# Reshaping a minibinder for a fibroblast growth factor

The surface that this binder covers combines a short aromatic helix, an arginine-rich stretch and several strands that expose hydrophobic side chains. It belongs to a fibroblast growth factor from Malacalcyonacea, and the sequence shown may be a single domain of that protein. The binder is a helical miniprotein of 64 residues. All structures and outcomes here are computed predictions, and none comes from an assay.

Target sequence: MAYSITYYYDPDDFEIKIEEVDTLSEKAEIQKNIRFSTISAQLLPDPDWCKSFMGKRSSRRRRLVCRNGYYLAVHPNGTVKGTRCKSDPYTTLEIISVGAGLVKMLGVEAELFVTIDDSGVVRATDVDSEECVFEEAVIENFFSIYRSCRYSSERWLVSLDTKGNALTSWLGNSPCLESRSHFLAQIVSSA

Starting binder: MKITLETLKNMTFEEMMKAFTEVKDKEGAREFIKKHGKEIGEIVHENSTPAEDLLMLKVVTKLL

Computed backbone of the complex, before any changes:
């Protein structure tokens, strides 16, 4: 039996929210509850153990590959695109934790942050602002989605279409279009 | 397979999730997790994103 566990940070109350989803469950359940899960008090050991497990926060270098095979790339001109070229240096992102479940994604080569602006356009910027903060959530089959934190009411997700264009999707979109927002974070190997 | 620090170092995040969720010796796993929380967390950080860290925290704490 396979199942998915989804975890979300609720910014309103600083609780760790966990959503458990059957892998055979439709995305509708995930879409409606993506921000929230509950941890049982019985499952939370003493705070010192949890602090030790979580350790220091650090950034990590990853490539984000969409379910459709495109790697998310950040270019120096502020363009975010998909490429199938894994070795393209613009695909190396630094994923920076800025809170529980909250990240910024820095294109290492371009030195620009991924953002979704107030018009719903996916692009990259050198302005380190709230528009650069994404809620990162793990969904079915260990894909992750990246939801705009600043524009959370819009439910916007970073996505790559079948032609490699970066655009927004949203929670509750059709299954085909929503899968374009599903990414795997691959370790950037030095060897 | 027994869950040890050495076996965890050779696992992907998905493999670690399966190992902890499907462990048969829950008492042995609990003692391992209590004793090695920091080391397990370090291994998880090397192979995970921030959201995956938190998900693993939930899974591991269910065994405690």
């Amino acid at each position: 039996m396979a199942y998915s566990i989804t975890y979300y940070y609720d910014p309103d109350d600083f609780e760790i929210k966990i959503e458990e989803v059957d892998t055979l469950s439709e995305k509708a359940e995930i879409q409606k509850n993506i921000r929230f899960s509950t941890i049982s008090a019985q499952l939370l050991p003493d705070p010192d153990w949890c602090k030790s497990f979580m350790g220091k926060r650090s950034s990590r270098r990853r490539r984000l590959v969409c379910r459709n095979g495109y790697y998310l790339a950040v270019h120096p001109n502020g363009t975010v695109k998909g490429t199938r070229c894994k070795s393209d240096p613009y695909t190396t992102l630094e994923i920076i934790s800025v809170g529980a479940g909250l990240v910024k994604m820095l294109g290492v080569e371009a030195e620009l942050f991924v953002t979704i602006d107030d018009s719903g356009v996916v692009r990259a910027t050198d302005v380190d602002s709230e528009e650069c903060v994404f809620e990162e959530a793990v969904i079915e089959n260990f894909f992750s989605i990246y939801r705009s934190c600043r524009y959370s009411s819009e439910r916007w997700l970073v996505s790559l279409d079948t032609k490699g264009n970066a655009l927004t999707s949203w929670l509750g979109n059709s299954p085909c279009l929503e899968s374009r927002s599903h990414f795997l974070a691959q370790i950037v190997s030095s060897a | 397979m027994k869950i040890t620090l050495e076996t965890l170092k050779n696992m992907t995040f998905e493999e670690m999730m399966k190992a902890f969720t499907e462990v048969k010796d829950k008492e042995g796993a609990r003692e391992f997790i209590k004793k090695h929380g920091k080391e397990i967390g370090e291994i998880v950080h090397e192979n995970s994103t921030p959201a995956e860290d938190l998900l693993m925290l939930k899974v591991v704490t269910k065994l405690l």

At the outset, binder helix 2 rests on target F142 and Y3. Helices 3 and 4 and the far end of helix 5 gather around target W49, S52 and F53. The turn into helix 5 meets target R60, R62 and E136, and binder P50 sits against target R60, I95, S97 and V103. Each step alters the running best, initially this design, and is compared with it.

## Step 1: E22Q

Binder E22, in helix 2, makes no lasting contact with the target, and this substitution exchanges its acid for an amide. The change is predicted to be harmless but brings no benefit, so the starting design stays.

Q22 is equally uninvolved. Elsewhere, binder L55 picks up target I16, while binder L64 leaves target P45. Charge probably matters little at a position outside the interface.

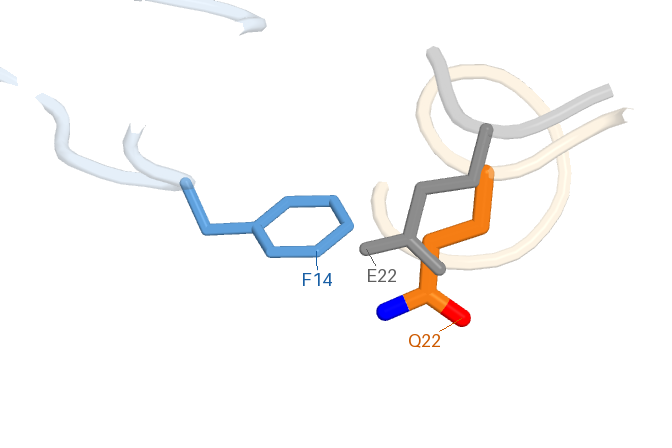
E22Q is shown near target F14, with the old side chain in gray, the new one in orange and the target in blue. Each close-up shows one of several predicted models, with close polar atoms joined by dashes; some don't hold up in repeat predictions, and the text doesn't count them.

## Step 2: D53E

Binder D53, in helix 5, forms a salt bridge with target R60. Glutamate keeps the charge and extends its reach by a methylene group. The modelled interaction gets weaker, and the substitution is set aside.

E53 pairs with target R57 as well as R60 and lies against target M54. The binder shifts, bringing its V44 onto target F53 and its H45 into a hydrogen bond with the backbone of target S58. These gains do not explain the outcome, though the shift may carry a cost in this particular design.

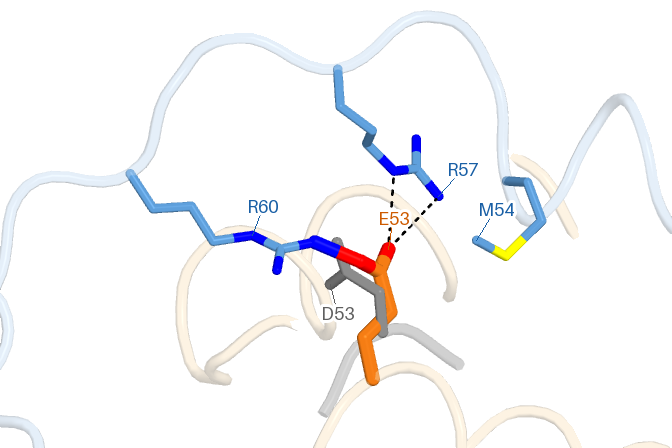
D53E is shown with target M54, R57 and R60.

## Step 3: T61L

Near the end of helix 5, binder T61 lies against target P45 and W49. Replacing it with the larger, nonpolar leucine is predicted to be harmful, and threonine stays.

L61 keeps target P45 but loses W49, although binder V60 gains target F53. The compact threonine may simply fit better beside the tryptophan ring.

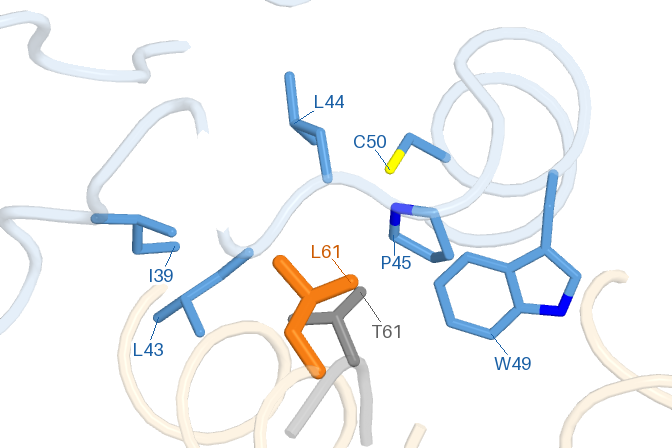
T61L is shown with target I39, L43, L44, P45, W49 and C50.

## Step 4: V44F, L54S and L55T

Binder V44, in helix 4, only grazes target F53. In helix 5, binder L54 touches target A100, and binder L55 nestles among target I5, Y7 and V138. The valine becomes aromatic, while the leucines become small and polar. The modelled interface deteriorates severely, and the variant is dropped.

No reliable binding arrangement emerges, so new contacts cannot be described. Losing the hydrophobic surface of L55 is a plausible cause, as is crowding by F44, but the step cannot separate them.

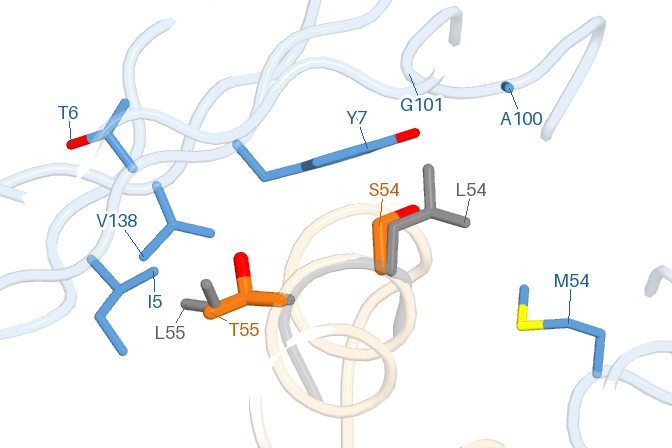
L55T and L54S are laid onto the earlier design's pose, with target I5, T6, Y7, M54, A100, G101 and V138.

## Step 5: E52Q

Binder E52, early in helix 5, lightly brushes target V138 and F142. Glutamine has nearly the same shape without the charge. The modelled interaction gets stronger, and this variant becomes the running best.

Q52 makes the same faint contacts. The binder settles differently, with its L57 reaching target C50 and its L64 leaving target P45. A neutral amide is probably easier to accommodate than a carboxylate beside hydrophobic residues and close to the acidic target E136.

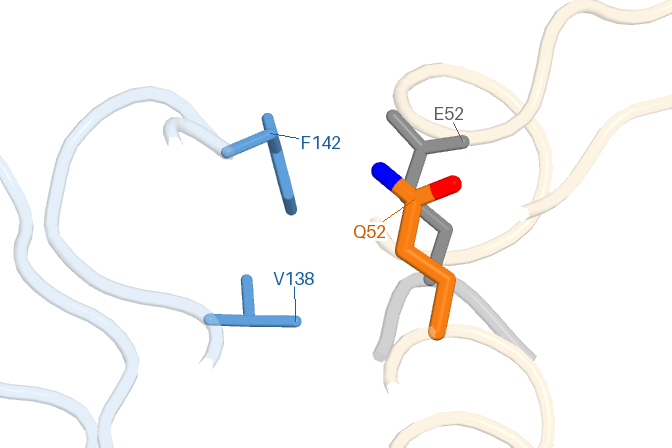
E52Q is shown with target V138 and F142.

## Step 6: F13A

Binder F13, in helix 2, rests against target F142. Cutting its ring back to a methyl group is expected to hurt, so phenylalanine is retained.

A13 still touches target F142, but presumably covers much less of it. Binder H45 also moves from target M54 to R57 and R60, and binder L57 loses target C50. A contact can survive even when much of its likely value is gone.

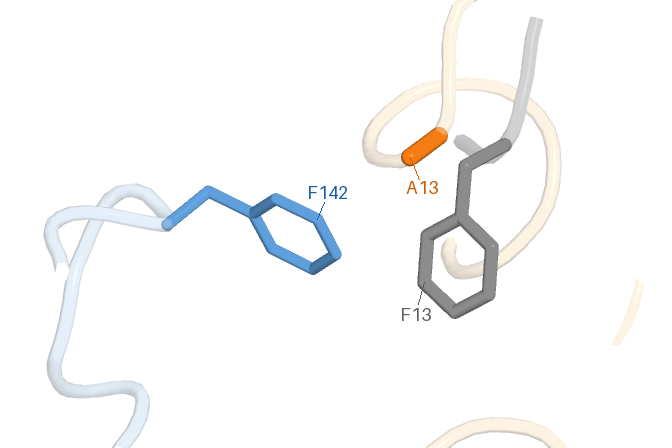
F13A is shown with target F142.

## Step 7: G37P

Binder G37, at the beginning of helix 4, makes only glancing contact with target W49, S52 and F53. Proline adds a nonpolar ring and restricts the backbone. The modelled interface improves, and P37 joins Q52 in the running best.

The ring sits against target W49 and S52. Binder V44 now rests on target F53, and binder H45 exchanges target M54 for contact with R57 and a hydrogen bond to R60. Proline is readily accommodated in the first turn of a helix, and here it probably fills space that glycine leaves empty.

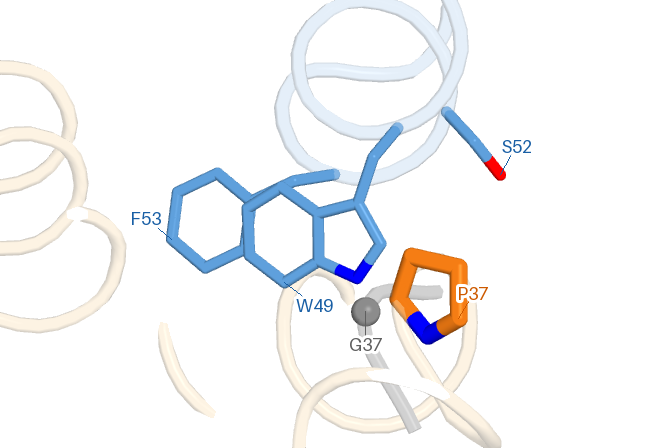
G37P is shown with target W49, S52 and F53.

## Step 8: K34R, P50L and L54F

Binder K34, in helix 3, skims target W49. In helix 5, binder P50 fits against target R60, I95, S97 and V103, while binder L54 grazes target M54 and G101. Enlarging all three is predicted to be very damaging, and none of the substitutions is kept.

R34 remains peripheral, and F54 reaches target Y9 and M54. L50 keeps target R60 and S97 and gains a backbone hydrogen bond to target E136, but loses I95 and V103. The binder shifts, breaking the hydrogen bonds from its H45 to target R60 and from its E46 backbone to target R62, while these residues find other partners. Loss of the proline's close fit may be responsible, although F54 could also displace the helix.

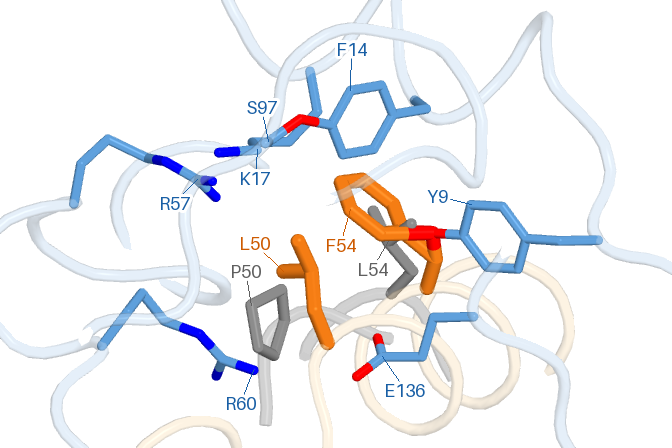
P50L and L54F are shown with target Y9, F14, K17, R57, R60, S97 and E136.

## Step 9: H45F

Binder H45, in helix 4, lies against target R57 and R60 and hydrogen-bonds to them, while its backbone bonds to target R62. Phenylalanine offers a ring with no polar atoms. It is predicted to be tolerated, with no clear gain, and the running best is unchanged.

F45 preserves the packing and the backbone bond but gives up the side-chain hydrogen bonds. Binder T61 and L64 lose contact with target L44 and P45, respectively. A flat ring against the arginines may be enough at this position.

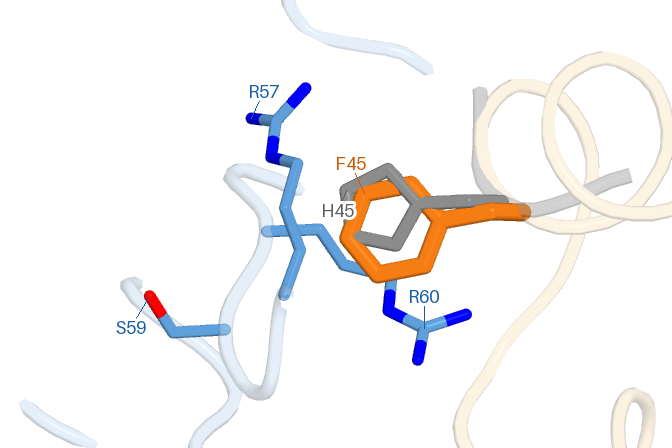
H45F is shown with target R57, S59 and R60.

## Step 10: G41E

Binder G41, in helix 4, approaches closely enough for its backbone to hydrogen-bond with target R57. Glutamate introduces a long, charged side chain here. The modelled interaction gets much weaker, so glycine stays.

E41 touches target S52 and F53 and forms a salt bridge with target K56, but the bond to R57 disappears. So do the backbone bond from binder I33 to target W49 and the packing of binder P37 on target S52 and binder I40 on target F53. The added side chain probably wedges the helix away, costing more than the salt bridge returns.

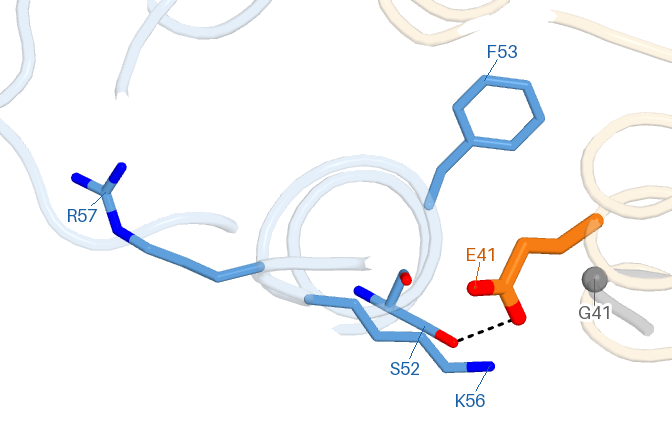
G41E is shown with target S52, F53, K56 and R57.

## Step 11: K38A, D53E and L54Q

Binder K38, in helix 4, now only brushes target S52. Binder D53 touches target M54 and pairs with R60, while binder L54 grazes target M54 and G101. The lysine is shortened, the acid lengthened and the leucine made polar. The combination is predicted to be advantageous, and all three substitutions enter the running best.

A38 lightly touches target S52 and F53, E53 keeps the aspartate's partners, and Q54 rests on target A100. Binder H45 gains a hydrogen bond to the backbone of target S59, while binder S48 loses one to target R60. Binder L55 and M56 leave target F142 and F53, respectively.

Removing a positive charge near the target's basic stretch may help, but no single substitution can take the credit. Since D53E alone is unfavorable in step 2, its effect either depends on its surroundings or is outweighed here.

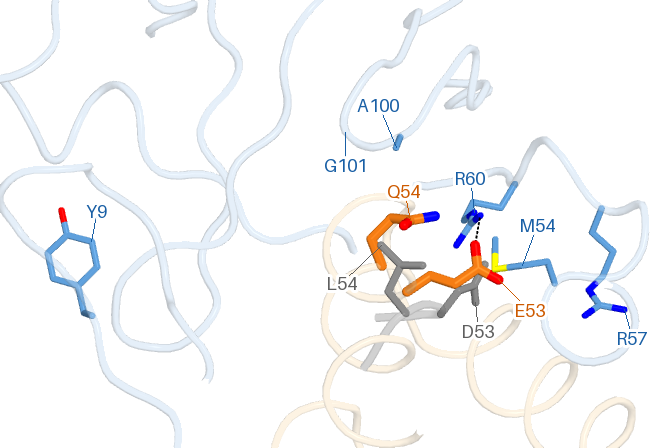
D53E and L54Q are shown with target Y9, M54, R57, R60, A100 and G101.

## Step 12: H45F

Binder H45 now hydrogen-bonds to target R60 and the backbone of target S59, still resting on R57 and R60. With phenylalanine in its place, the modelled interaction is essentially unchanged, and histidine remains.

F45 retains the arginine packing and its backbone bond to target R62. As in step 9, the side-chain hydrogen bonds appear dispensable when an aromatic ring occupies the site.

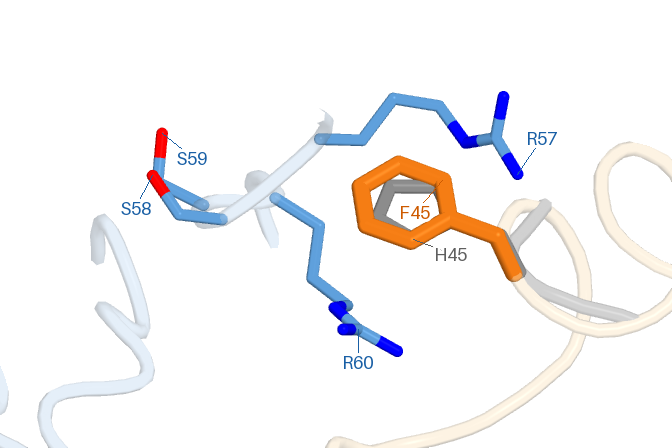
H45F is shown with target R57, S58, S59 and R60.

## Step 13: M16I

Binder M16, in helix 2, has no persistent partner on the target. Exchanging it for the branched isoleucine is expected neither to help nor to hurt, and the running best stands.

I16 also stays clear of the target. Binder K26 and K58 reach target Y3 and I18, respectively, while binder T61 loses target W49. These indirect adjustments seem to have little net effect.

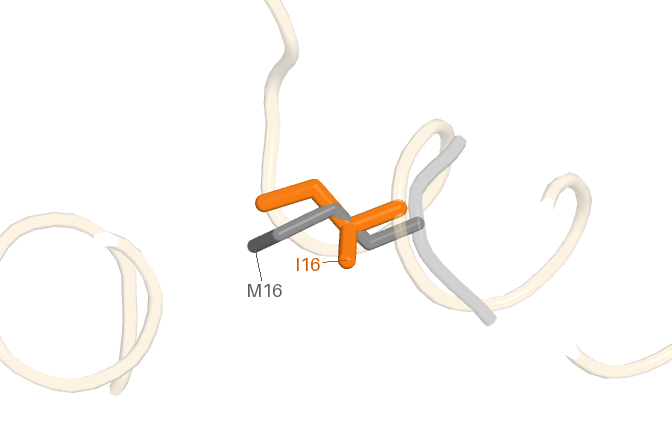
M16I is shown, with no target residue close enough to be drawn.

## Step 14: Q52E, E53T and V59A

In helix 5, binder Q52 now lies on target V138 and hydrogen-bonds to the backbone of target F142. Binder E53 touches target M54 and pairs with R60, and binder V59 contacts target I18. Restoring the acid at 52 while shortening the other two is predicted to be very harmful, and the variant is discarded.

E52 only skims target V138 and S144. T53 keeps target M54 without the salt bridge, and A59 loses touch with the target. The binder shifts, and despite new contacts elsewhere, its H45 loses the bonds to target S59 and R60 and its P37 leaves target F53. Step 5 suggests that Q52E contributes, probably in part because a carboxylate cannot donate a hydrogen bond as the amide does. The other losses may add to the cost.

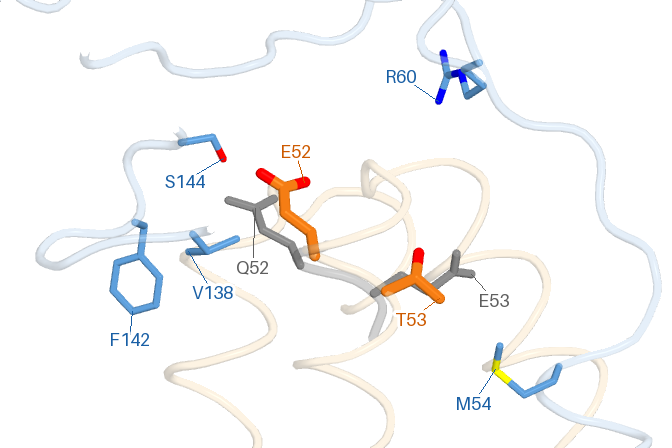
E53T and Q52E are shown with target M54, R60, V138, F142 and S144.

## Step 15: H45Q

Binder H45 rests on target R57 and R60, with hydrogen bonds to R60 and the backbone of target S59. Glutamine can also form hydrogen bonds but has no ring. The modelled interface deteriorates, and histidine is kept.

Q45 retains target R57 and its backbone bond to target R62, but loses R60 and bonds to the backbone of target M54 instead of S59. Binder V44 also leaves target F53. Taken with the phenylalanine variants, this suggests that ring packing matters more here than polarity.

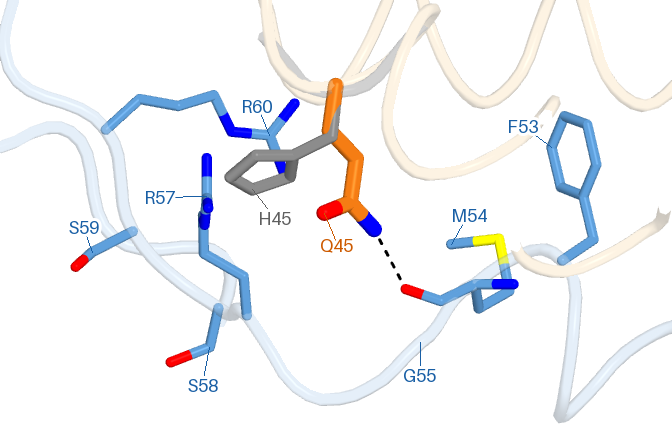
H45Q is shown with target F53, M54, G55, R57, S58, S59 and R60.

## Step 16: K34Y, T49A and L55V

Binder K34 skims target W49. In the loop before helix 5, binder T49 hydrogen-bonds to target E136 and, through its backbone, to target R60. Binder L55 lies against target I16, I18 and V138. Adding a ring at 34, removing the hydroxyl at 49 and shortening 55 makes the modelled interaction far weaker, so none is adopted.

The prediction yields no dependable placement for this variant. Alanine cannot make threonine's side-chain hydrogen bond, and valine may fall short of the hydrophobic patch. Either could contribute, as could Y34.

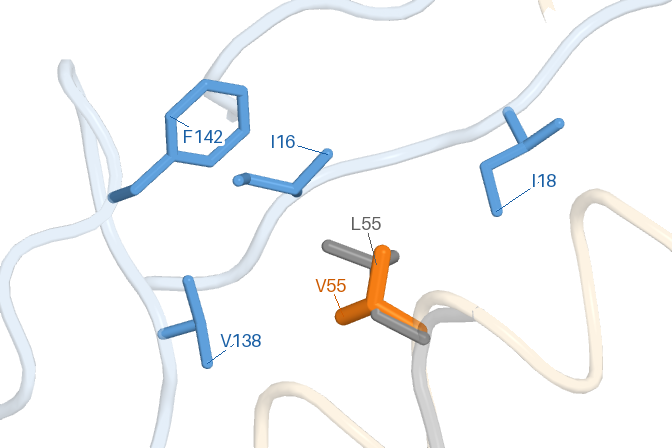
L55V is shown with target I16, I18, V138 and F142.

## The resulting design

The overall best is the design from step 11, carrying G37P, K38A, E52Q, D53E and L54Q. Its interface is confidently modelled, and its predicted interaction is far stronger than that of the starting binder.

Final binder: MKITLETLKNMTFEEMMKAFTEVKDKEGAREFIKKHPAEIGEIVHENSTPAQEQLMLKVVTKLL

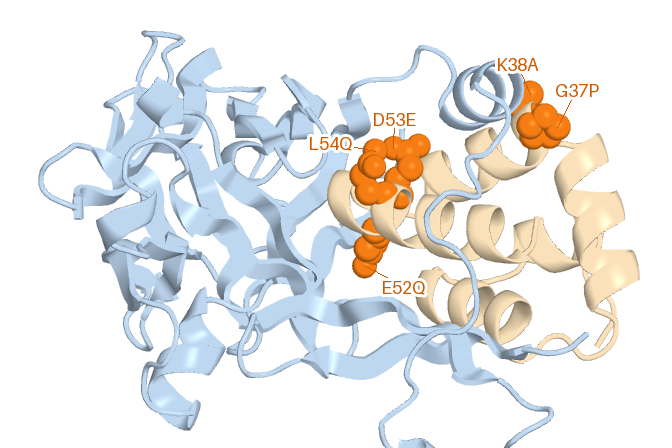
The whole final complex is shown with the target in pale blue, the binder in pale orange and the side chains that differ from the start as orange spheres.

## What this target wants from a binder

Around target W49, S52 and F53, the predictions favor a close, compact fit, with proline at binder position 37, glycine at 41 and threonine over leucine at 61. Against target R57 and R60, they favor an aromatic ring at binder position 45, either histidine or phenylalanine. Near target V138 and F142, they favor a neutral amide at binder position 52 and a large ring at 13.

Other preferences are less certain because they rest on combined substitutions. These are an acid at binder position 53 to pair with target R60, a hydroxyl at 49 for target E136, proline at 50 against target I95 and V103, and leucine at 55 on the hydrophobic strands. Alanine at 38 and glutamine at 54 suit the best design, although their separate effects are unknown. Binder positions 16 and 22 lie outside the interface and accept the conservative changes tried.

The predictions argue against a long side chain at binder position 41, a negative charge at 52, trimming the ring from 13 or 45, and shrinking several contact residues of helix 5 at once. They favor preserving the close fit of the whole binder over gaining a salt bridge that disturbs it.